Student: What surface does this nanobody cover on its target, the bacterial phosphoribosylformylglycinamidine synthase subunit PurS?

Target sequence: MKKAFVKVMLKEEVLDSQGKAVLSVLKSSGYNNVKDVRIGKYIELTIDLDILNKSAEGKTYTMEEEIEEISGKILSNPLIEEFNIEIKNKK

Starting nanobody: QVQLVESGGGSVQAGGSLRLSCVASGDTSDVLTMGWFRQAPGKEREGVAALRTASGTTYYADSVKGRFTVSLDNAKNTVYLQMNSLKPEDTALYYCAASRYISRRVFDQGIYNYWGQGTQVTVSA

Predicted starting complex, target first:
């Protein structure tokens, strides 16, 4: 089994209303040196390396290509979000 | 920890070619992206070329497409930047960088965990 970690954040230009609400609470609680809050998702995938998937053309994806596709199509909304993937790629 | 050492910089006349090398050492097993960046005097550092280590997929800045080629020799843990048809505006300090991440913003400097010290490229008119 291998682990992949996907961090999903709103694009910088997109309003983060949850982050603004947290910031308001921080300011009212006396933490005035915090100037911005942005909130995202941190998603852990557990991957069985013994299972191979193929594209519609019959090609086998690398694990990295498959995770990138999942992240862009399923784990995030590409109109408003960006993602970064880290893989613990130890032999 | 990954250490990156660039070489191959130098002076060349416009229209000439150079090949930069970047040797990676240390624990490279988690490196998913390799990139080349450059910084001209008085300018911000910008992305030039990048490569996904698993798939071999390459990425280029528009200003270098068709002239520069990035490649990886896994046996030597070495990334190359072949620079052809060089122009004076290519004059810069060129940095090799390595990332533990896959991101669609491949030239975002913030995803790169390890950086070399840079090699100077000077292109005279």
């Amino acid at each position: 089994m291998k682990k992949a970690f996907v961090k999903v954040m709103l694009k910088e230009e997109v309003l983060d209303s949850q982050g603004k609400a947290v910031l308001s609470v921080l300011k009212s609680s006396g933490y005035n040196n915090v100037k911005d809050v942005r909130i995202g998702k941190y998603i852990e995938l557990t991957i069985d390396l013994d299972i191979l998937n193929k594209s519609a053309e019959g090609k086998t994806y690398t694990m990295e290509e498959e995770i990138e596709e999942i992240s862009g199509k399923i784990l995030s909304n590409p109109l408003i979000e960006e993602f970064n993937i880290e893989i613990k790629n130890k032999k | 920890q990954v250490q990156l050492v660039e070489s191959g910089g130098g002076s060349v006349q416009a229209g000439g070619s150079l090949r930069l090398s970047c040797v990676a050492s240390g624990d490279t097993s988690d490196v998913l992206t390799m990139g080349w960046f450059r910084q001209a005097p008085g300018k911000e550092r910008e992305g030039v070329a990048a490569l996904r280590t698993a798939s071999g997929t390459t990425y280029y800045a528009d200003s270098v497409k068709g002239r520069f080629t990035v490649s990886l020799d896994n046996a030597k843990n070495t990334v190359y930047l072949q620079m052809n048809s060089l122009k004076p505006e290519d004059t810069a300090l060129y940095y090799c960088a390595a990332s533990r991440y896959i991101s669609r913003r491949v030239f975002d400097q913030g995803i790169y965990n390890y950086w070399g010290q840079g090699t100077q490229v000077t292109v005279s008119a």

Tutor: It covers an acidic patch: a helix bearing Glu64, Glu65 and Glu68, and a strand running from Glu82 to Ile87. Every structure and outcome here is a prediction, with no measured affinity behind it. Numbering is sequential along each chain, not by an antibody scheme. Swaps are always in the nanobody, and each mutant is compared with the reference, the best design so far.

Student: What does Asp27Tyr/Asp30His/Ile102Lys do?

Tutor: It brings a large predicted loss. In CDR1, Asp27 forms a salt bridge with target Lys90, and Asp30 hydrogen-bonds to the backbone of target Asn89. In CDR3, Ile102 rests on the target's Glu64 and Ile85, pairing backbones with the latter. Lysine might seem suited to an acidic patch, but it may fit this partly greasy spot badly. The mutant has no reliable placement to check.

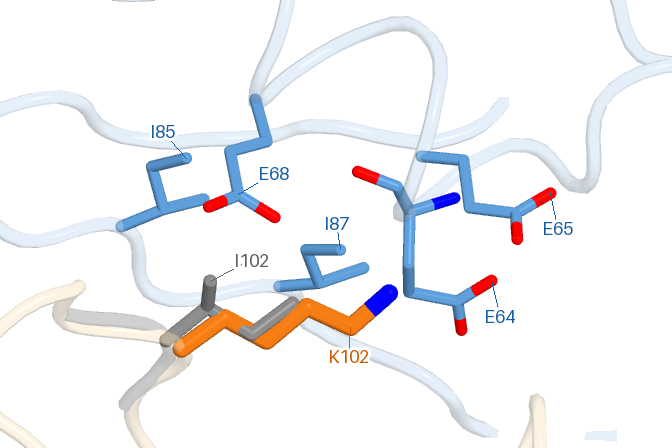
Ile102Lys, laid onto the reference pose near target Glu64, Glu68 and Ile85, with the old side chain gray, the new one orange and target residues blue. Dashes in these pictures mark polar contacts in a single prediction; the text counts only contacts that most of the models share.

Student: And Asp30Met/Tyr101His/Ile102Val?

Tutor: Predicted affinity falls sharply, and the binding geometry is uncertain. Methionine gives up Asp30's hydrogen bond, histidine offers less surface than Tyr101 lays against target Glu86, and valine shortens Ile102. Any of these could matter.

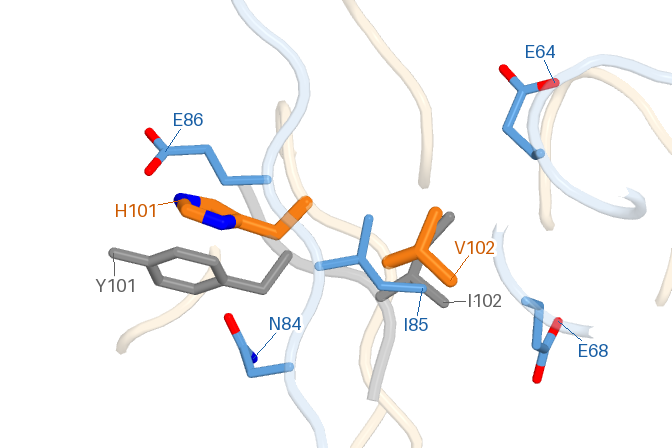
Ile102Val and Tyr101His near target Glu64, Ile85 and Glu86.

Student: How about Asp27Tyr/Ala54His?

Tutor: It comes out behind in the prediction, without a dependable pose. Tyrosine cannot keep the salt bridge to target Lys90, and histidine may crowd the spot where CDR2's small Ala54 meets target Glu64.

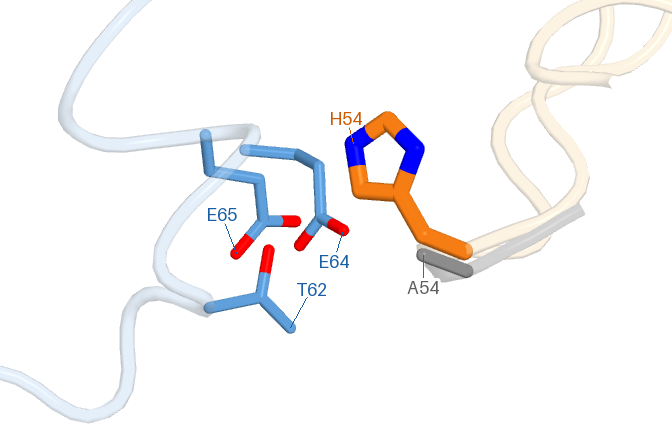
Ala54His beside target Thr62, Glu64 and Glu65.

Student: What happens with Ser55Gly/Tyr101Ile?

Tutor: That is a predicted gain, and it becomes the reference. Ser55 lies against target Glu65, whereas glycine only grazes it and Thr62. Position 101 shifts from target Glu86 to Asn84, and the nanobody's Arg100 loses its salt bridge to Glu86. Branched isoleucine may suit the strand better, but the contacts don't clearly explain the gain.

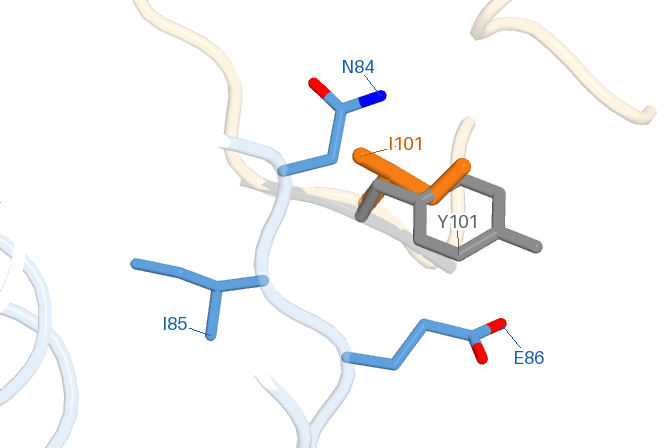
Tyr101Ile beside target Asn84, Ile85 and Glu86.

Student: From there, Arg52Gly/Ile101Tyr/Arg105Lys?

Tutor: It is far less likely to bind, by the model, and finds no convincing pose. Glycine removes Arg52's salt bridge to target Glu68, while lysine alters the charged group that meets target Glu82. The starting design accommodates Tyr101, so the arginine swaps are the likelier suspects.

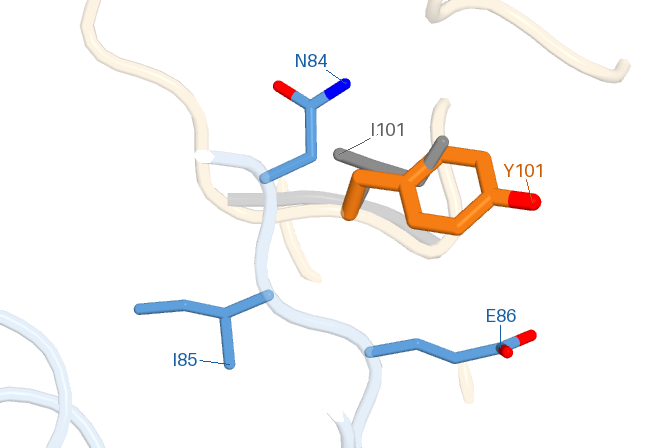
Ile101Tyr alongside target Asn84, Ile85 and Glu86.

Student: What of Thr57His/Arg104His/Arg105Lys?

Tutor: This is a much poorer predicted binder, with no trustworthy placement. Thr57 only brushes target Glu65, but Arg104 bridges to Glu68 and leans on Phe83. Histidine is shorter and mostly uncharged, and its ring may fit awkwardly. Lys105 recurs too, though never alone.

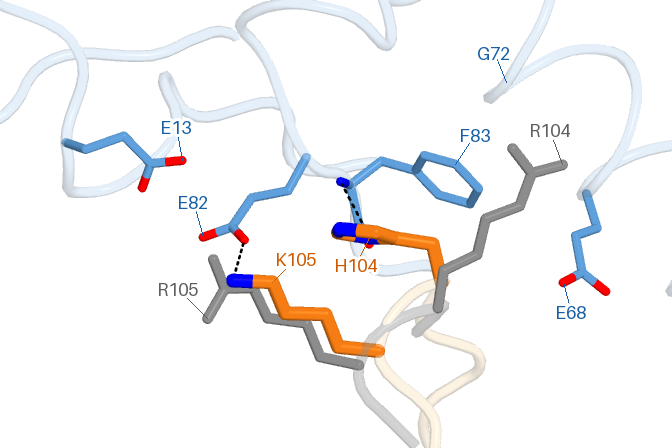
Arg104His and Arg105Lys near target Glu68, Glu82 and Phe83.

Student: And Gly55Lys/Ser103Met/Arg104Tyr?

Tutor: It lands far behind in the prediction, its pose unresolved. Methionine lacks the hydroxyl of Ser103, which hydrogen-bonds to target Asn84. Tyrosine puts a ring at 104, and lysine adds length beside the helix, so crowding is also plausible.

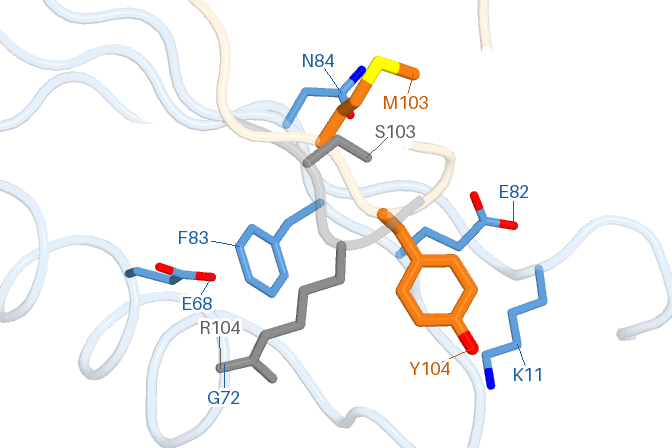
Arg104Tyr and Ser103Met near target Glu68, Phe83 and Asn84.

Student: How does Thr57Tyr/Ile102Tyr fare?

Tutor: Predicted affinity drops steeply, and the model cannot settle on a complex. In this reference, Ile102 nestles among the target's Glu64, Glu68 and Ile85. Tyrosine may be too big for that space between helix and strand, although the ring at 57 could contribute.

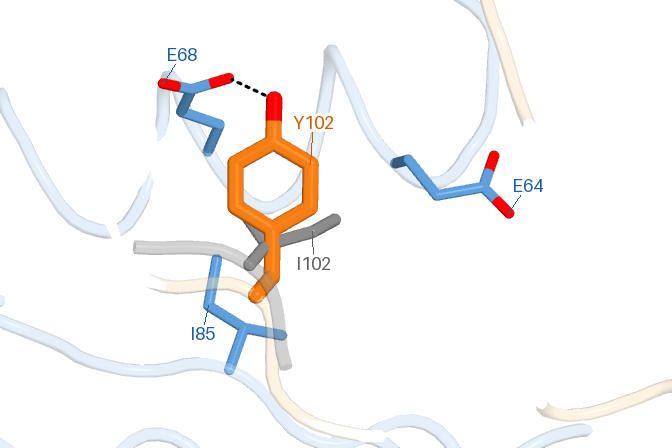
Ile102Tyr among target Glu64, Glu68 and Ile85.

Student: What about Gly55Ile/Arg100Tyr/Arg105Ser?

Tutor: It is a predicted loss. Tyr100 packs against target Glu86, which Arg100 only skims, and Arg52 gains a salt bridge to target Glu64. But Ser105 hardly reaches target Glu82, and Ile55 makes little contact. Ala54 comes off the target's Glu64, and Ile102 off its Glu68 and Ile85. The new contacts apparently don't repay those losses.

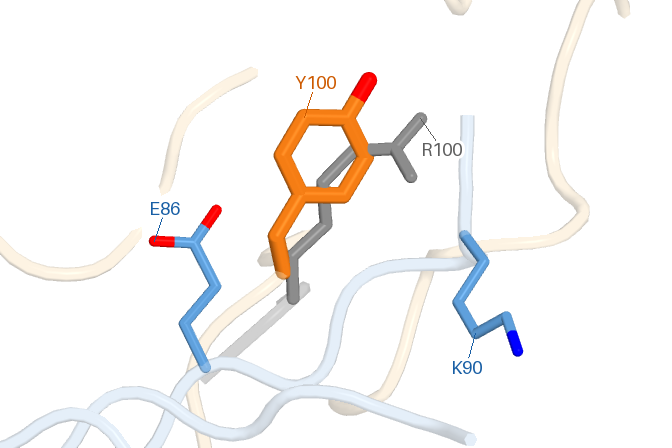
Arg100Tyr near target Glu86 and Lys90.

Student: And Leu32Phe/Ile101Phe/Ile102Val?

Tutor: The prediction puts it well behind, with no credible pose. Rings replace the side chains resting on target Ile87 and Asn84, and position 102 shrinks. Both mutants with Val102 fare badly, hinting that isoleucine's extra carbon matters, but neither isolates it.

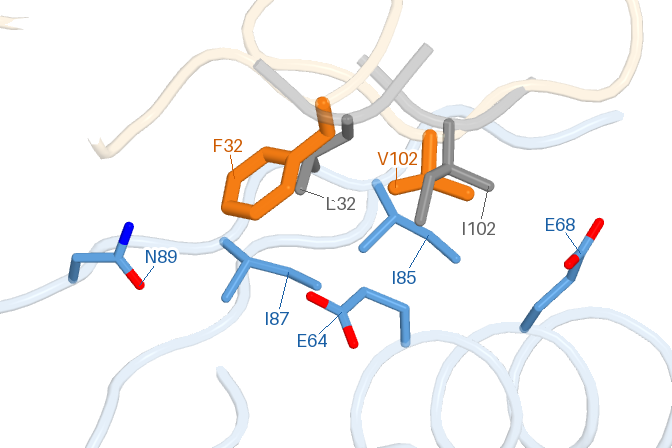
Ile102Val and Leu32Phe near target Glu64, Ile85 and Ile87.

Student: What does Leu32Tyr/Thr53Val/Arg104Ser give?

Tutor: A better predicted binder, and the new reference. Tyr32 keeps leucine's contact with target Ile87 and also reaches Glu64. Ser104 gives up the salt bridge to target Glu68 but stays against Phe83, adding two hydrogen bonds to its backbone, one from each of serine's main chain and side chain. Ser103 now bonds to that backbone too. A small residue may let CDR3 lie closer along the strand. Position 53 has no steady contact either way, and the three swaps share the credit.

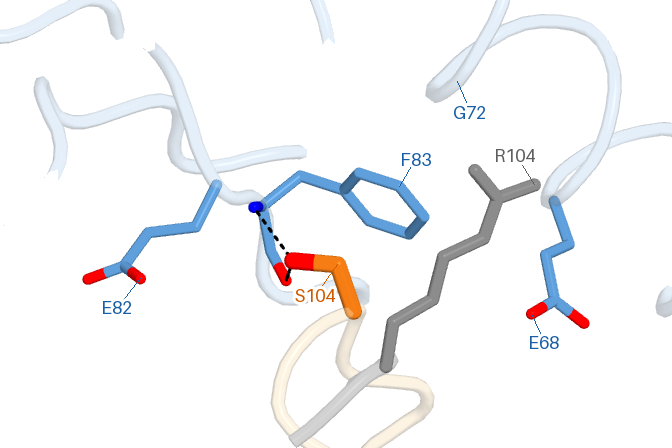
Arg104Ser near target Glu68, Glu82 and Phe83.

Student: Building on that, Arg100Met/Ile101Val/Ser104His?

Tutor: Predicted affinity falls a long way, and no clear pose emerges. Arg100 only grazes target Ile85, and valine trims the side chain resting on target Asn84. Histidine is perhaps more disruptive, putting a ring where serine bonds to target Phe83.

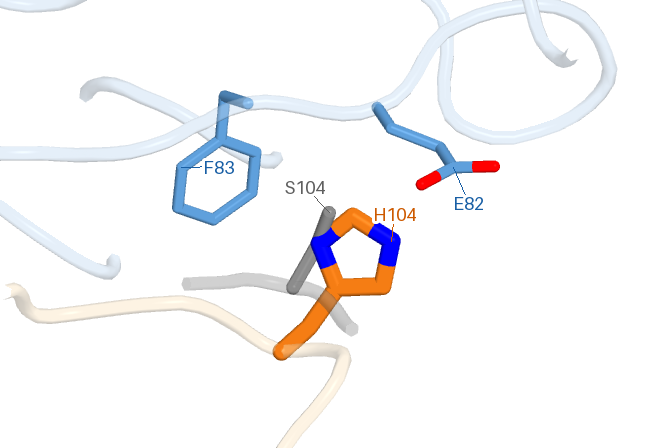
Ser104His beside target Glu82 and Phe83.

Student: And Tyr32Lys/Arg100Phe/Ile101Pro?

Tutor: It is much less likely to bind, by the model. Lys32 keeps target Glu64 but loses Ile87, Phe100 makes no lasting contact, and Pro101 only skims the strand. Ser103 loses its hydrogen bonds to the target's Phe83 and Asn84. Proline restricts the backbone, so it may pull this stretch of CDR3 out of line.

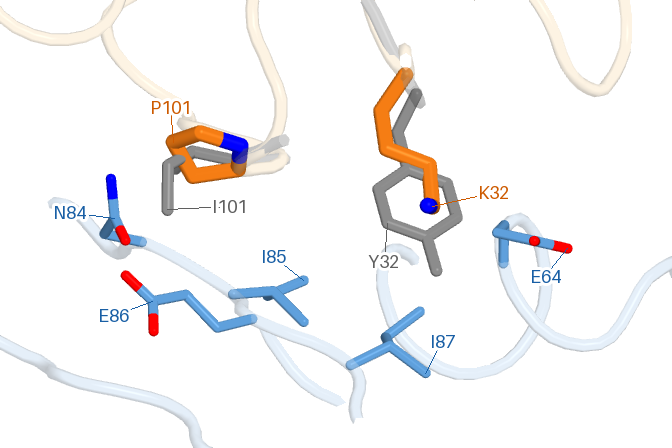
Tyr32Lys and Ile101Pro near target Glu64, Asn84 and Ile87.

Student: How about Arg52Gly/Ser104Thr/Arg105Tyr?

Tutor: That is a large predicted loss. Thr104 keeps serine's bonds to target Phe83 and adds one to Glu82, while Tyr105 spreads over the target's Glu82, Phe83 and Asn84. However, the salt bridges from Arg52 and Arg105 both vanish, as do Ala54's contact with target Thr62 and Ser103's bond to Phe83. On such an acidic surface, extra packing probably cannot replace two positive charges.

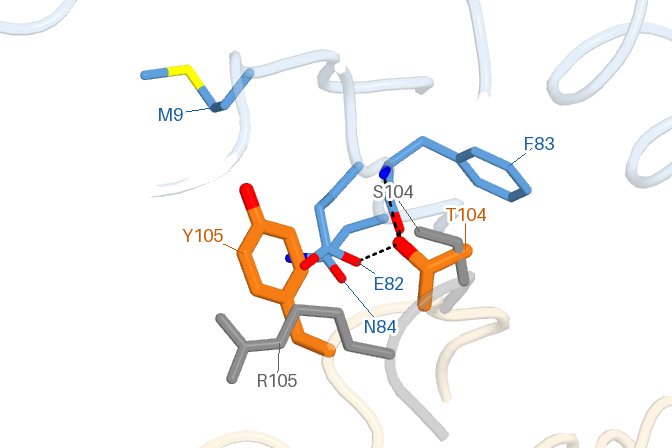
Ser104Thr and Arg105Tyr near target Glu82, Phe83 and Asn84.

Student: What happens with Arg52Asn/Gly55Asn/Ser104Phe?

Tutor: It comes out far behind in the prediction and cannot be placed with confidence. Neutral Asn52 cannot form a salt bridge with target Glu68, Asn55 adds bulk near Glu65, and Phe104 trades serine's hydroxyl for a ring.

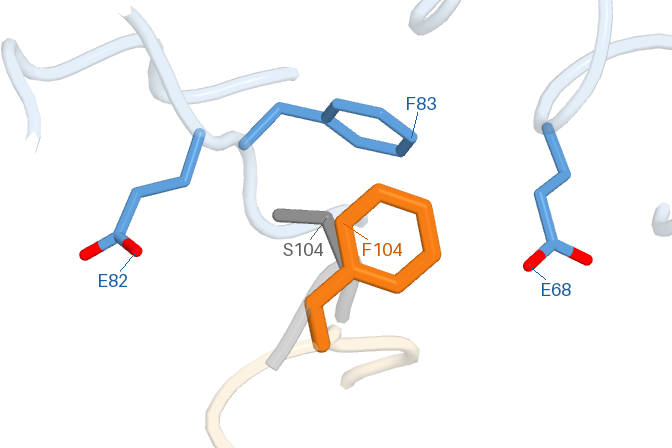
Ser104Phe near target Glu68, Glu82 and Phe83.

Student: And Tyr32Arg/Ser103Leu/Ser104Lys?

Tutor: This is a far poorer predicted binder, its orientation uncertain. Despite adding two positive charges, it removes both serine hydroxyls along the strand and the ring on target Ile87. Charge seems to help only where it fits.

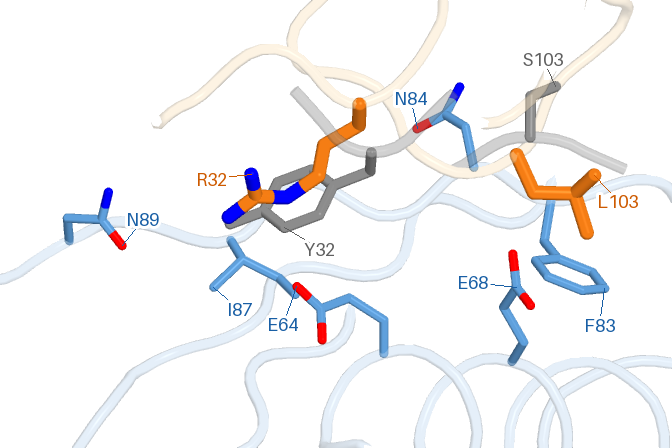
Tyr32Arg and Ser103Leu near target Glu64, Phe83, Asn84 and Ile87.

Student: What about Tyr32Asp/Ser103Asn?

Tutor: Predicted affinity falls heavily, with no firm pose. Aspartate brings negative charge near target Glu64 and offers little to greasy Ile87. Asparagine can hydrogen-bond, but may be too long to copy Ser103's bonds to the target's Phe83 and Asn84.

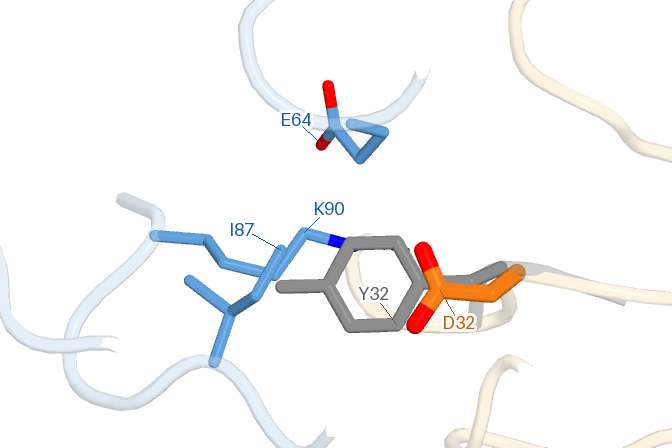
Tyr32Asp near target Glu64, Ile87 and Lys90.

Student: Which design is best overall?

Tutor: The one carrying Leu32Tyr/Thr53Val/Ser55Gly/Tyr101Ile/Arg104Ser. It is a far better predicted binder than the start, and its modelled interface is confident.

Final nanobody: QVQLVESGGGSVQAGGSLRLSCVASGDTSDVYTMGWFRQAPGKEREGVAALRVAGGTTYYADSVKGRFTVSLDNAKNTVYLQMNSLKPEDTALYYCAASRIISSRVFDQGIYNYWGQGTQVTVSA

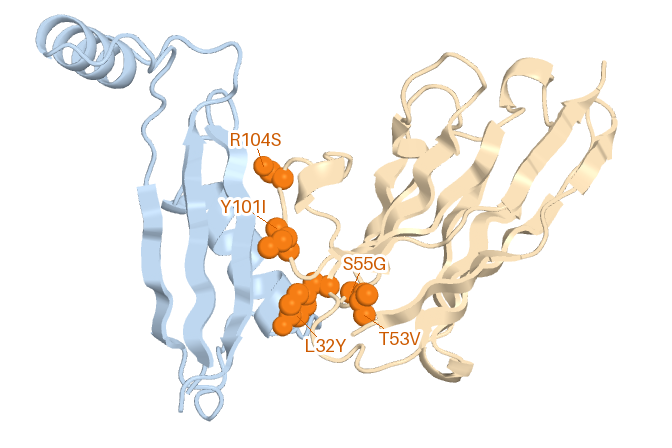
The whole final complex, with the target pale blue, the nanobody pale orange and side chains that differ from the start as orange spheres.

Student: So what does this target want from a binder?

Tutor: The predictions favor a CDR3 lying closely along the strand. Ile101 rests on target Asn84, Ile102 sits between helix and strand while pairing backbones with target Ile85, and small hydroxyl-bearing residues at 103 and 104 bond to the backbone of target Phe83. Around that core, they favor Arg52 facing target Glu68, Arg105 facing Glu82, a tyrosine at 32 spanning Glu64 and Ile87, and small residues at 54 and 55.

Since every mutant combines swaps, the warnings are inferences. Avoid removing those two arginines, replacing Ile102, or introducing proline at 101, larger residues at 103, rings at 104 or charge at 32. Even on this acidic target, the predictions favor a close fit to the strand over simply adding positive charge.